The target is a lipocalin-like protein from Bacteroidota.

Target sequence: MQNLNGTWMMIKTGIDNSPPEFIEFNDDQIIHFELELKSGTELSKVRTEWSEKLFESKYEFVNDNRIRIFRMGNTLKIFSEEESISEETEFATDYERIEPTKTNLTNIEIQKLEFKADWNGEIIPIVFNTDLDSPFIQKINKKLKIEGQKLLLENLQGTYFASIYNQGERRTLIGIKEIDKEKAVLFGFPKEPFRVIANSIDIH

Starting binder sequence: MISSFKFKLGYLVLNFSGKLTIEEVIEEVKEIAKEELKEFLKENGLEDNFKIEVYIIKRGDKYYVILVLRKRD

Folding the sequences together gives this model.
């Protein structure tokens, strides 16, 4: 049965990088949350002052755990010396309901795993170890040589996230739906949930 | 306007009053984006092969605006 209960994370597409966003629905309002560190690697939600008071936007369930909200707006392309292009755009934003990560592994065990992903025909390594500049993470942000990126495996209500920090601020989240020695199923970026399927190299 | 971040993170988030027209927001954003792009190129010693894509969405009483730095073509 489709419903709006729970906490939902904004799913990002391609390299369209907006800040991480979490929402919940309360009657006719969309409530927005930020994350803050509670202790260790555990996160908590903090309600923001941002409010959407009207549900006039069209929405649909992509499936029981993913909702798509449509909002009207504009897209611009801006160049230093040329005339800008503007067009009306219907934005479709997907949100995924978060659920506890399906795993029998601990945080420490997950950090010891290495996977390989097929990204458009290129095989790249994926690790969840702290302080590694993973090629996967760098490919996501590659054209913006941002110094000081760090990865930390954090959790919110039992859902594990690969949190990417830059200069002490959490800028990107990649959620883990499930993980074991043979595979990881990630969400939140890219837009479609994708399976990282490779033989785990090590369990430490 | 609530964001003070430079394009070192690859994006910039702005908020505008919903009392403005979309045309007024677009004009303001164009000026901001051009200045931010020039500053980014200068600070990093880069050639002019970048652009800024902008997404403007009116949500309630505000315009939510995201500027994303991208390589051209």
């Amino acid at each position: 049965m489709q419903n709006l209960n729970g906490t939902w994370m904004m799913i990002k597409t391609g390299i369209d990088n907006s800040p991480p966003e979490f929402i919940e629905f309360n009657d006719d309002q969309i409530i927005h949350f930020e994350l803050e560190l509670k202790s260790g690697t555990e996160l908590s939600k903090v309600r923001t002052e941002w409010s959407e008071k009207l549900f006039e936007s069209k929405y649909e369930f992509v499936n029981d755990n993913r909702i798509r909200i449509f909002r009207m707006g504009n897209t611009l392309k801006i160049f230093s010396e040329e005339e800008s292009i503007s067009e009306e755009t219907e934005f479709a934003t997907d949100y995924e309901r978060i659920e506890p990560t399906k795993t029998n592994l601990t945080n420490i065990e997950i950090q010891k795993l290495e996977f390989k992903a097929d990204w458009n025909g290129e095989i790249i390594p994926i690790v969840f170890n702290t302080d590694l500049d993973s090629p996967f993470i760098q490919k996501i942000n590659k054209k913006l040589k941002i110094e000081g990126q760090k990865l930390l495996l954090e959790n919110l209500q039992g859902t594990y996230f690969a949190s990417i920090y830059n200069q002490g601020e959490r800028r990107t989240l990649i959620g883990i739906k499930e993980i074991d020695k043979e595979k990881a199923v990630l969400f939140g970026f890219p837009k479609e949930p994708f399976r990282v399927i490779a033989n785990s190299i090590d369990i430490h | 306007m609530i964001s003070s971040f430079k394009f070192k993170l690859g994006y910039l988030v702005l908020n505008f009053s919903g009392k403005l027209t979309i045309e007024e927001v677009i004009e303001e954003v164009k000026e901001i984006a051009k200045e931010e792009l020039k500053e980014f190129l200068k600070e990093n010693g880069l050639e002019d092969n970048f652009k800024i894509e902008v997404y403007i969405i009116k949500r309630g009483d505000k315009y939510y605006v995201i500027l994303v730095l991208r390589k051209r073509d």

All structures and changes in binding described here were predicted by computation, and none was confirmed by measurement.

## Variant 1: V54Y

V54, on the binder's second strand, made backbone hydrogen bonds with target L76 and packed against target L76 and I78. V54Y was probably a much worse binder than the starting design. No reliable complex emerged, perhaps because a large ring could not fit where the two backbones paired.

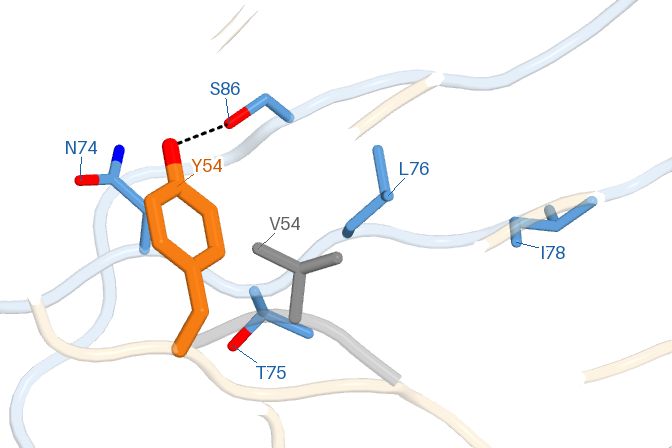
V54Y near target L76 and I78, with the old side chain gray, the new one orange and target residues blue. The close-ups each come from a single predicted structure, whose polar contacts are dashed; a bond that most other predictions lack is treated as absent in the text.

## Variant 2: K30R+I56A+R70Y

Binder K30, on the first helix, touched target L76 and S84. I56, on the second strand, paired with the backbone of target N74 and rested on L76, while R70, on the third, touched target I15. Introducing K30R+I56A+R70Y brought a steep decline in predicted binding, with no dependable pose. Alanine may have left L76 poorly covered, but no single edit could be blamed.

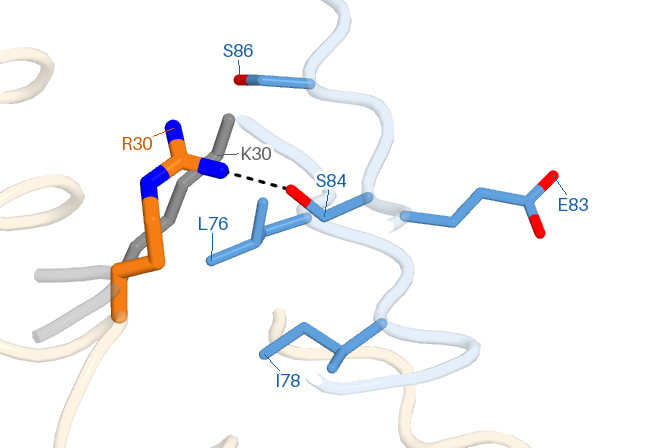
K30R near target L76, I78 and S84.

## Variant 3: I56H+R59Y+R72M

Besides I56, this variant replaced two binder arginines. R59, on the second strand, formed a salt bridge with target E21 and touched target W50 and R71. R72, in a loop, touched target F79 and formed a salt bridge with E82. I56H+R59Y+R72M was predicted to underperform the starting design badly, and its placement was uncertain. A polar ring beside L76 and the removal of salt bridges were both possible causes.

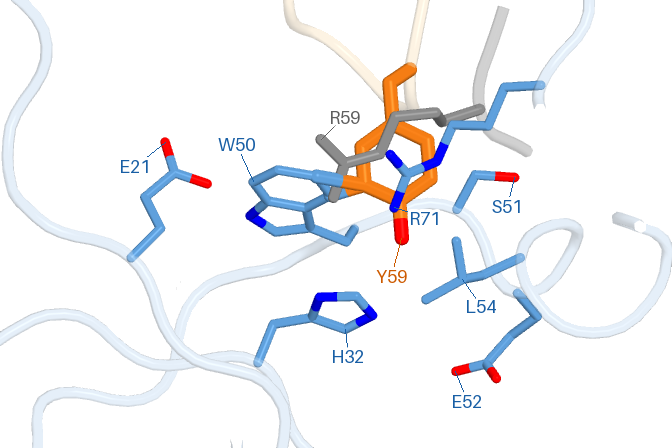
R59Y near target E21, W50 and R71.

## Variant 4: V29H

V29, on the binder's first helix, only grazed target I78. The prediction for V29H was a large setback, without a credible complex. So faint a contact explained little, although histidine might have disturbed the binder's own packing.

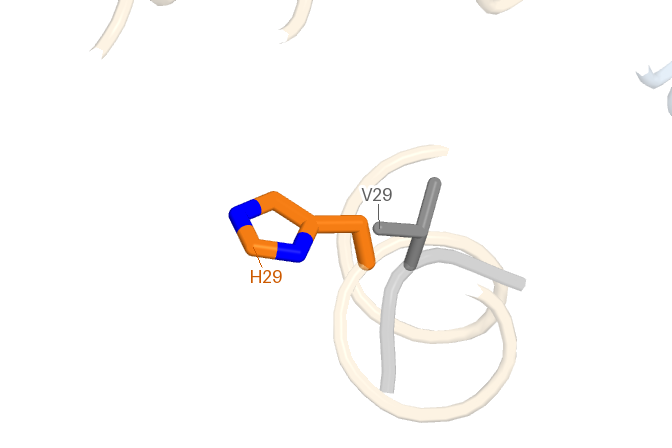
V29H laid onto the earlier design's pose, with no target residue close enough to draw.

## Variant 5: I26P

I26, on the same helix, lay against target L76. I26P behaved in the model as a severely compromised binder with no clear docking position. Proline lacks the backbone NH that a helix needs, so it probably distorted the helix as well as removing a hydrophobic contact. The starting sequence remained the best design so far.

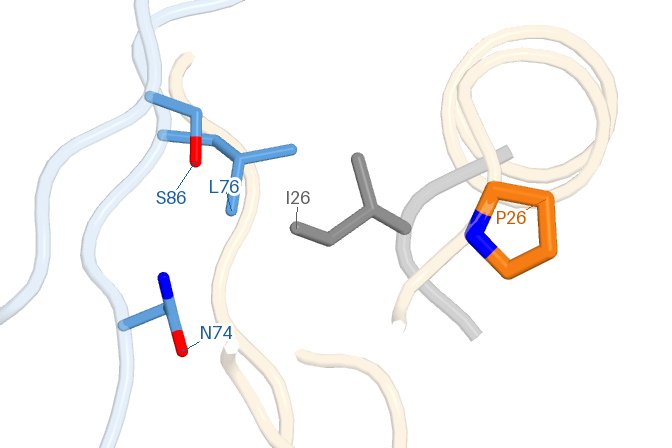
I26P laid onto the earlier design's pose, near target N74, L76 and S86.

## Variant 6: K8Y+K51Y

Binder K8, in a loop, had no consistent target contact. K51, on the second strand, touched target F79 but sat near the like charge of target K77. K8Y+K51Y was probably a better binder and became the best design so far.

Y51 packed against both K77 and F79, and binder E53 also reached K77. Y8 had no lasting partner, and binder Y11 lost a hydrogen bond to target R171. Trading repulsion for aromatic packing at position 51 was the likeliest explanation, though neither edit was tried alone.

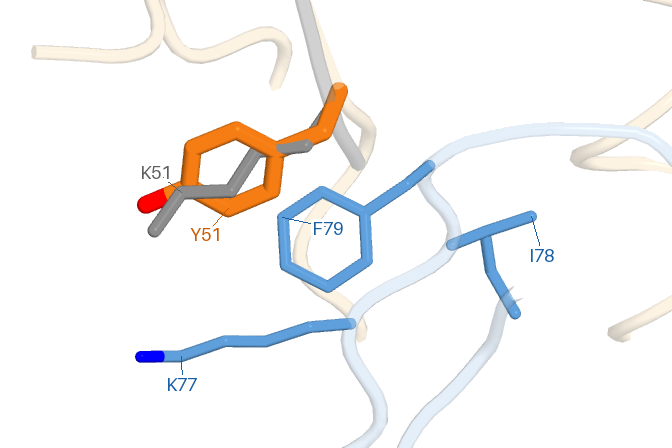
K51Y near target K77, I78 and F79, with the old binder laid onto the new pose.

## Variant 7: R59Q

Binder R59 had a salt bridge to target E21, but it also pressed against target R71, another positive residue. Introducing R59Q improved predicted binding, and the edit was carried forward.

Q59 gave up the salt bridge and still touched R71. Binder K58 gained backbone pairing with target M72, and binder D61 gained hydrogen bonds to the backbone of target S51. Relieving the repulsion apparently let this end of the strand settle, which outweighed the lost ion pair.

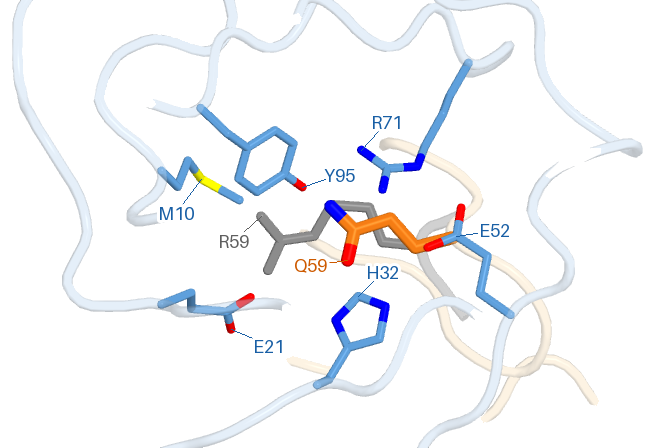
R59Q near target E21, H32 and R71.

## Variant 8: R72I

In the best design so far, binder R72 simply rested on target F79. R72I was predicted to roughly match that design and was not kept. Isoleucine preserved the F79 contact, while a salt bridge between binder K62 and target E21 disappeared. The positive charge at position 72 seemed dispensable.

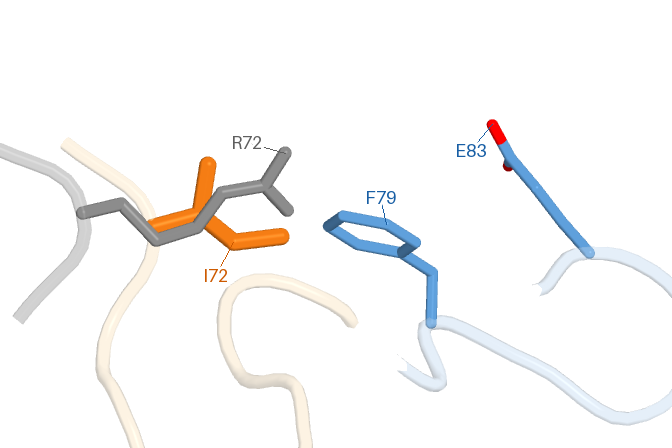
R72I near target F79 and E83.

## Variant 9: I57Q+K58R

On the binder's second strand, I57 packed against target R71 and F91, and K58 paired with the backbone of target M72. I57Q+K58R amounted to a major predicted setback.

Q57 held on to F91 but not R71, and R58 lost the M72 pairing and only brushed target W50. Binder Y8 also lost a contact it had acquired with target I146. This part of the strand seemed to have loosened, but the variant could not show which edit was responsible.

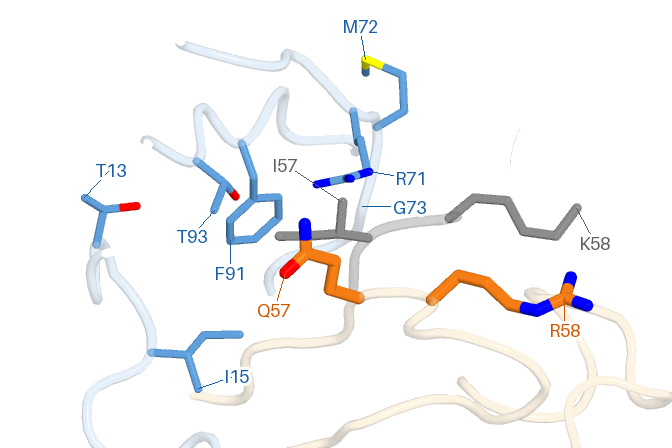
I57Q+K58R near target R71, M72 and F91.

## Variant 10: R72D

This edit reversed the charge of binder R72, the loop residue lying on target F79. R72D behaved in the model as about equivalent to the best design so far and was set aside. Aspartate scarcely reached F79, suggesting that neither the charge nor the packing here contributed much.

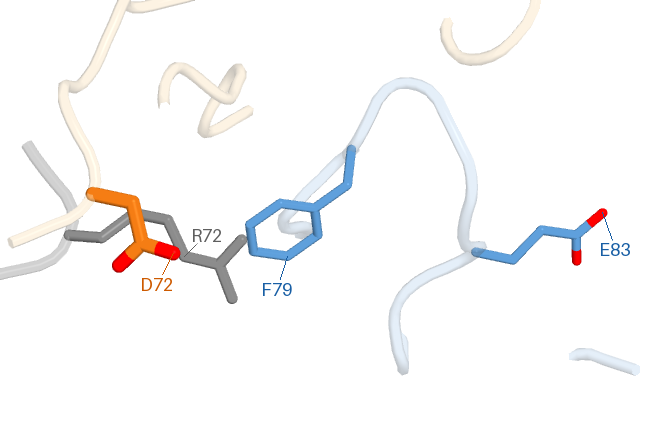
R72D near target F79 and E83.

## Variant 11: D61S

D61, in the loop between the binder's second and third strands, touched target W50 and S51 and hydrogen-bonded to the S51 backbone. D61S was probably a worse binder and was dropped.

The pose shifted, leaving serine in only faint contact with target E49. The binder also lost its links from K58 to target M72, K62 to E21, and Y8 to I146. Aspartate had likely anchored the turn and helped position the rest.

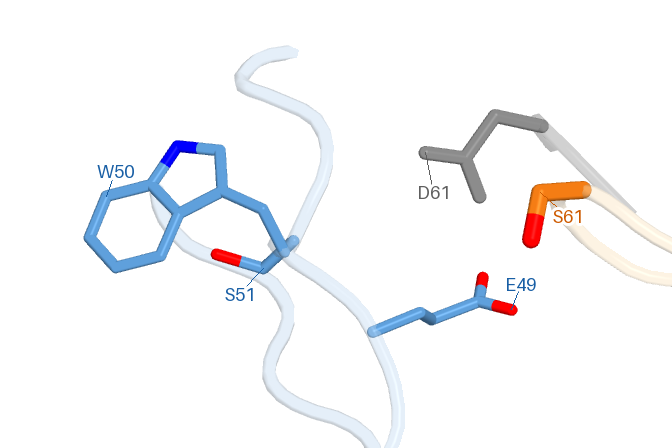
D61S near target E49, W50 and S51.

## Variant 12: V54K+K62L

Binder V54 paired with and packed against target L76. K62, on the third strand, touched target W50 and formed a salt bridge with E21. Introducing V54K+K62L caused a sharp fall in predicted binding and left no trustworthy pose. Lysine, like tyrosine earlier, may have been too large and polar for position 54, although K62L could also have contributed.

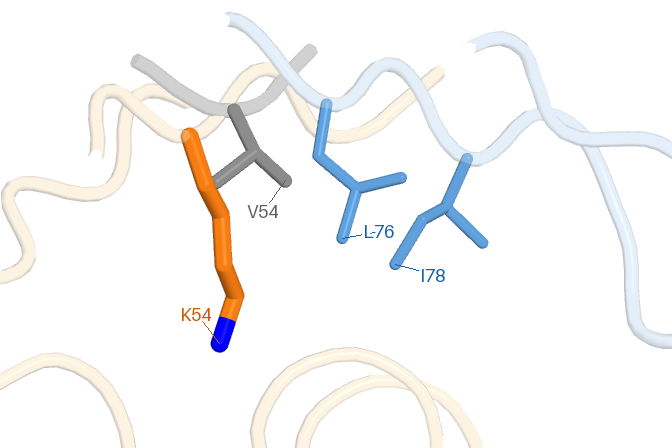
V54K near target L76 and I78.

## Variant 13: I57V

Binder I57 lay against target R71 and F91, and this edit shortened it by one carbon. I57V was predicted to fall far short of the best design so far.

Valine touched both partners, but the pose moved. Binder K30 gained a hydrogen bond to target S84, while the bonds from K58 to target M72 and from D61 to target S51 vanished. Isoleucine's exact shape may have held the strand where those bonds could form.

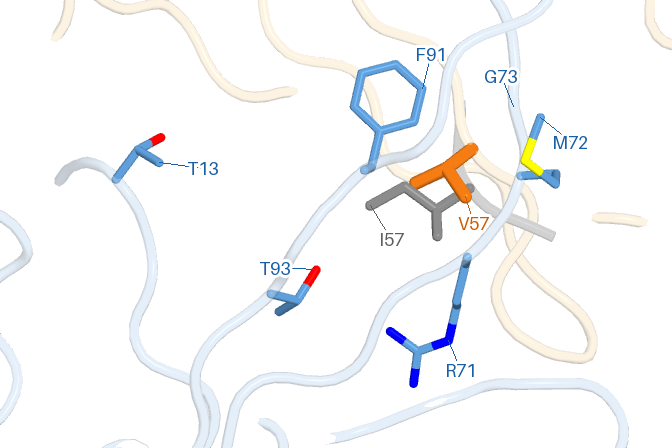
I57V near target R71, M72 and F91.

## Variant 14: K6F+L9P+K58R

In the binder's early loop, K6 had no regular partner and L9 touched target L144. K58 paired with the backbone of target M72. K6F+L9P+K58R was a predicted improvement, and all three edits were carried forward.

P9 exchanged the L144 contact for a hydrogen bond from its backbone to target N17, F6 made no steady contact, and R58 kept the M72 pairing. Target E21 lost binder K62 but gained a hydrogen bond from binder Y64. Proline may have stiffened the loop in a useful shape, though the credit could not be divided.

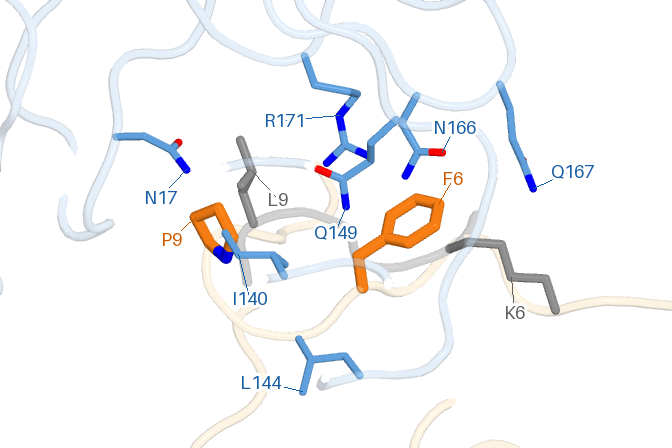
L9P and K6F near target N17, L144 and R171.

## Variant 15: I57Q

Binder I57 still packed against target R71 and F91, now with R58 beside it. I57Q behaved in the model as a weaker binder and was not kept.

Glutamine retained only F91, and the pose shifted. Binder Y11 lost its contacts with target P19 and the R171 backbone, while binder Y64 stopped packing on target E21 and hydrogen-bonded to S18. As with valine, replacing isoleucine seemed to unseat the binder, which also made I57Q the likelier culprit in variant 9.

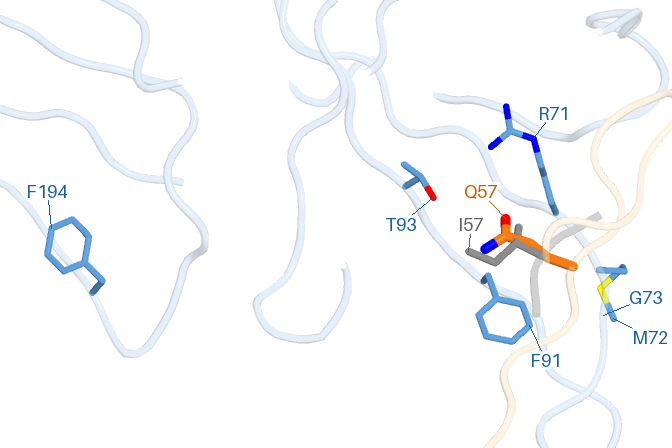
I57Q near target R71, G73 and F91.

## What the predictions favored

The best design overall carried K6F+K8Y+L9P+K51Y+K58R+R59Q. It had a confidently modelled interface and was predicted to bind far better than the starting design.

Final binder sequence: MISSFFFYPGYLVLNFSGKLTIEEVIEEVKEIAKEELKEFLKENGLEDNFYIEVYIIRQGDKYYVILVLRKRD

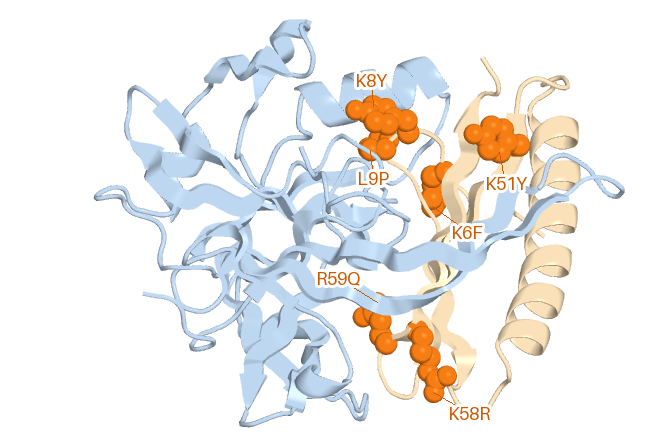
The final complex, with the target pale blue, the binder pale orange and side chains that differ from the start as orange spheres.

The predictions favored a binder that paired a strand with the target's, through the backbones of binder positions 52, 54, 56 and 58 and target I78, L76, N74 and M72. Along it they favored branched hydrophobic side chains: valine at 54 against target L76, and isoleucine at 57 against target R71 and F91. Isoleucine at 56 also covered L76, although it was never changed alone. An intact binder helix added I26 against L76, and K30 and A33 against I78.

Near the target's positive residues, neutral side chains were preferred: glutamine at 59 beside R71 and, less certainly, tyrosine at 51 beside K77. Aspartate at 61 appeared to secure the turn against target S51. Binder Y64 met target E21 and W50, and P9 and Y11 met target N17, while position 72 accepted positive, hydrophobic or negative residues.

The predictions argued against bulky or charged residues at 54, a smaller or polar residue at 57, serine at 61, histidine at 29, proline within the helix, and positive charges facing the target's own.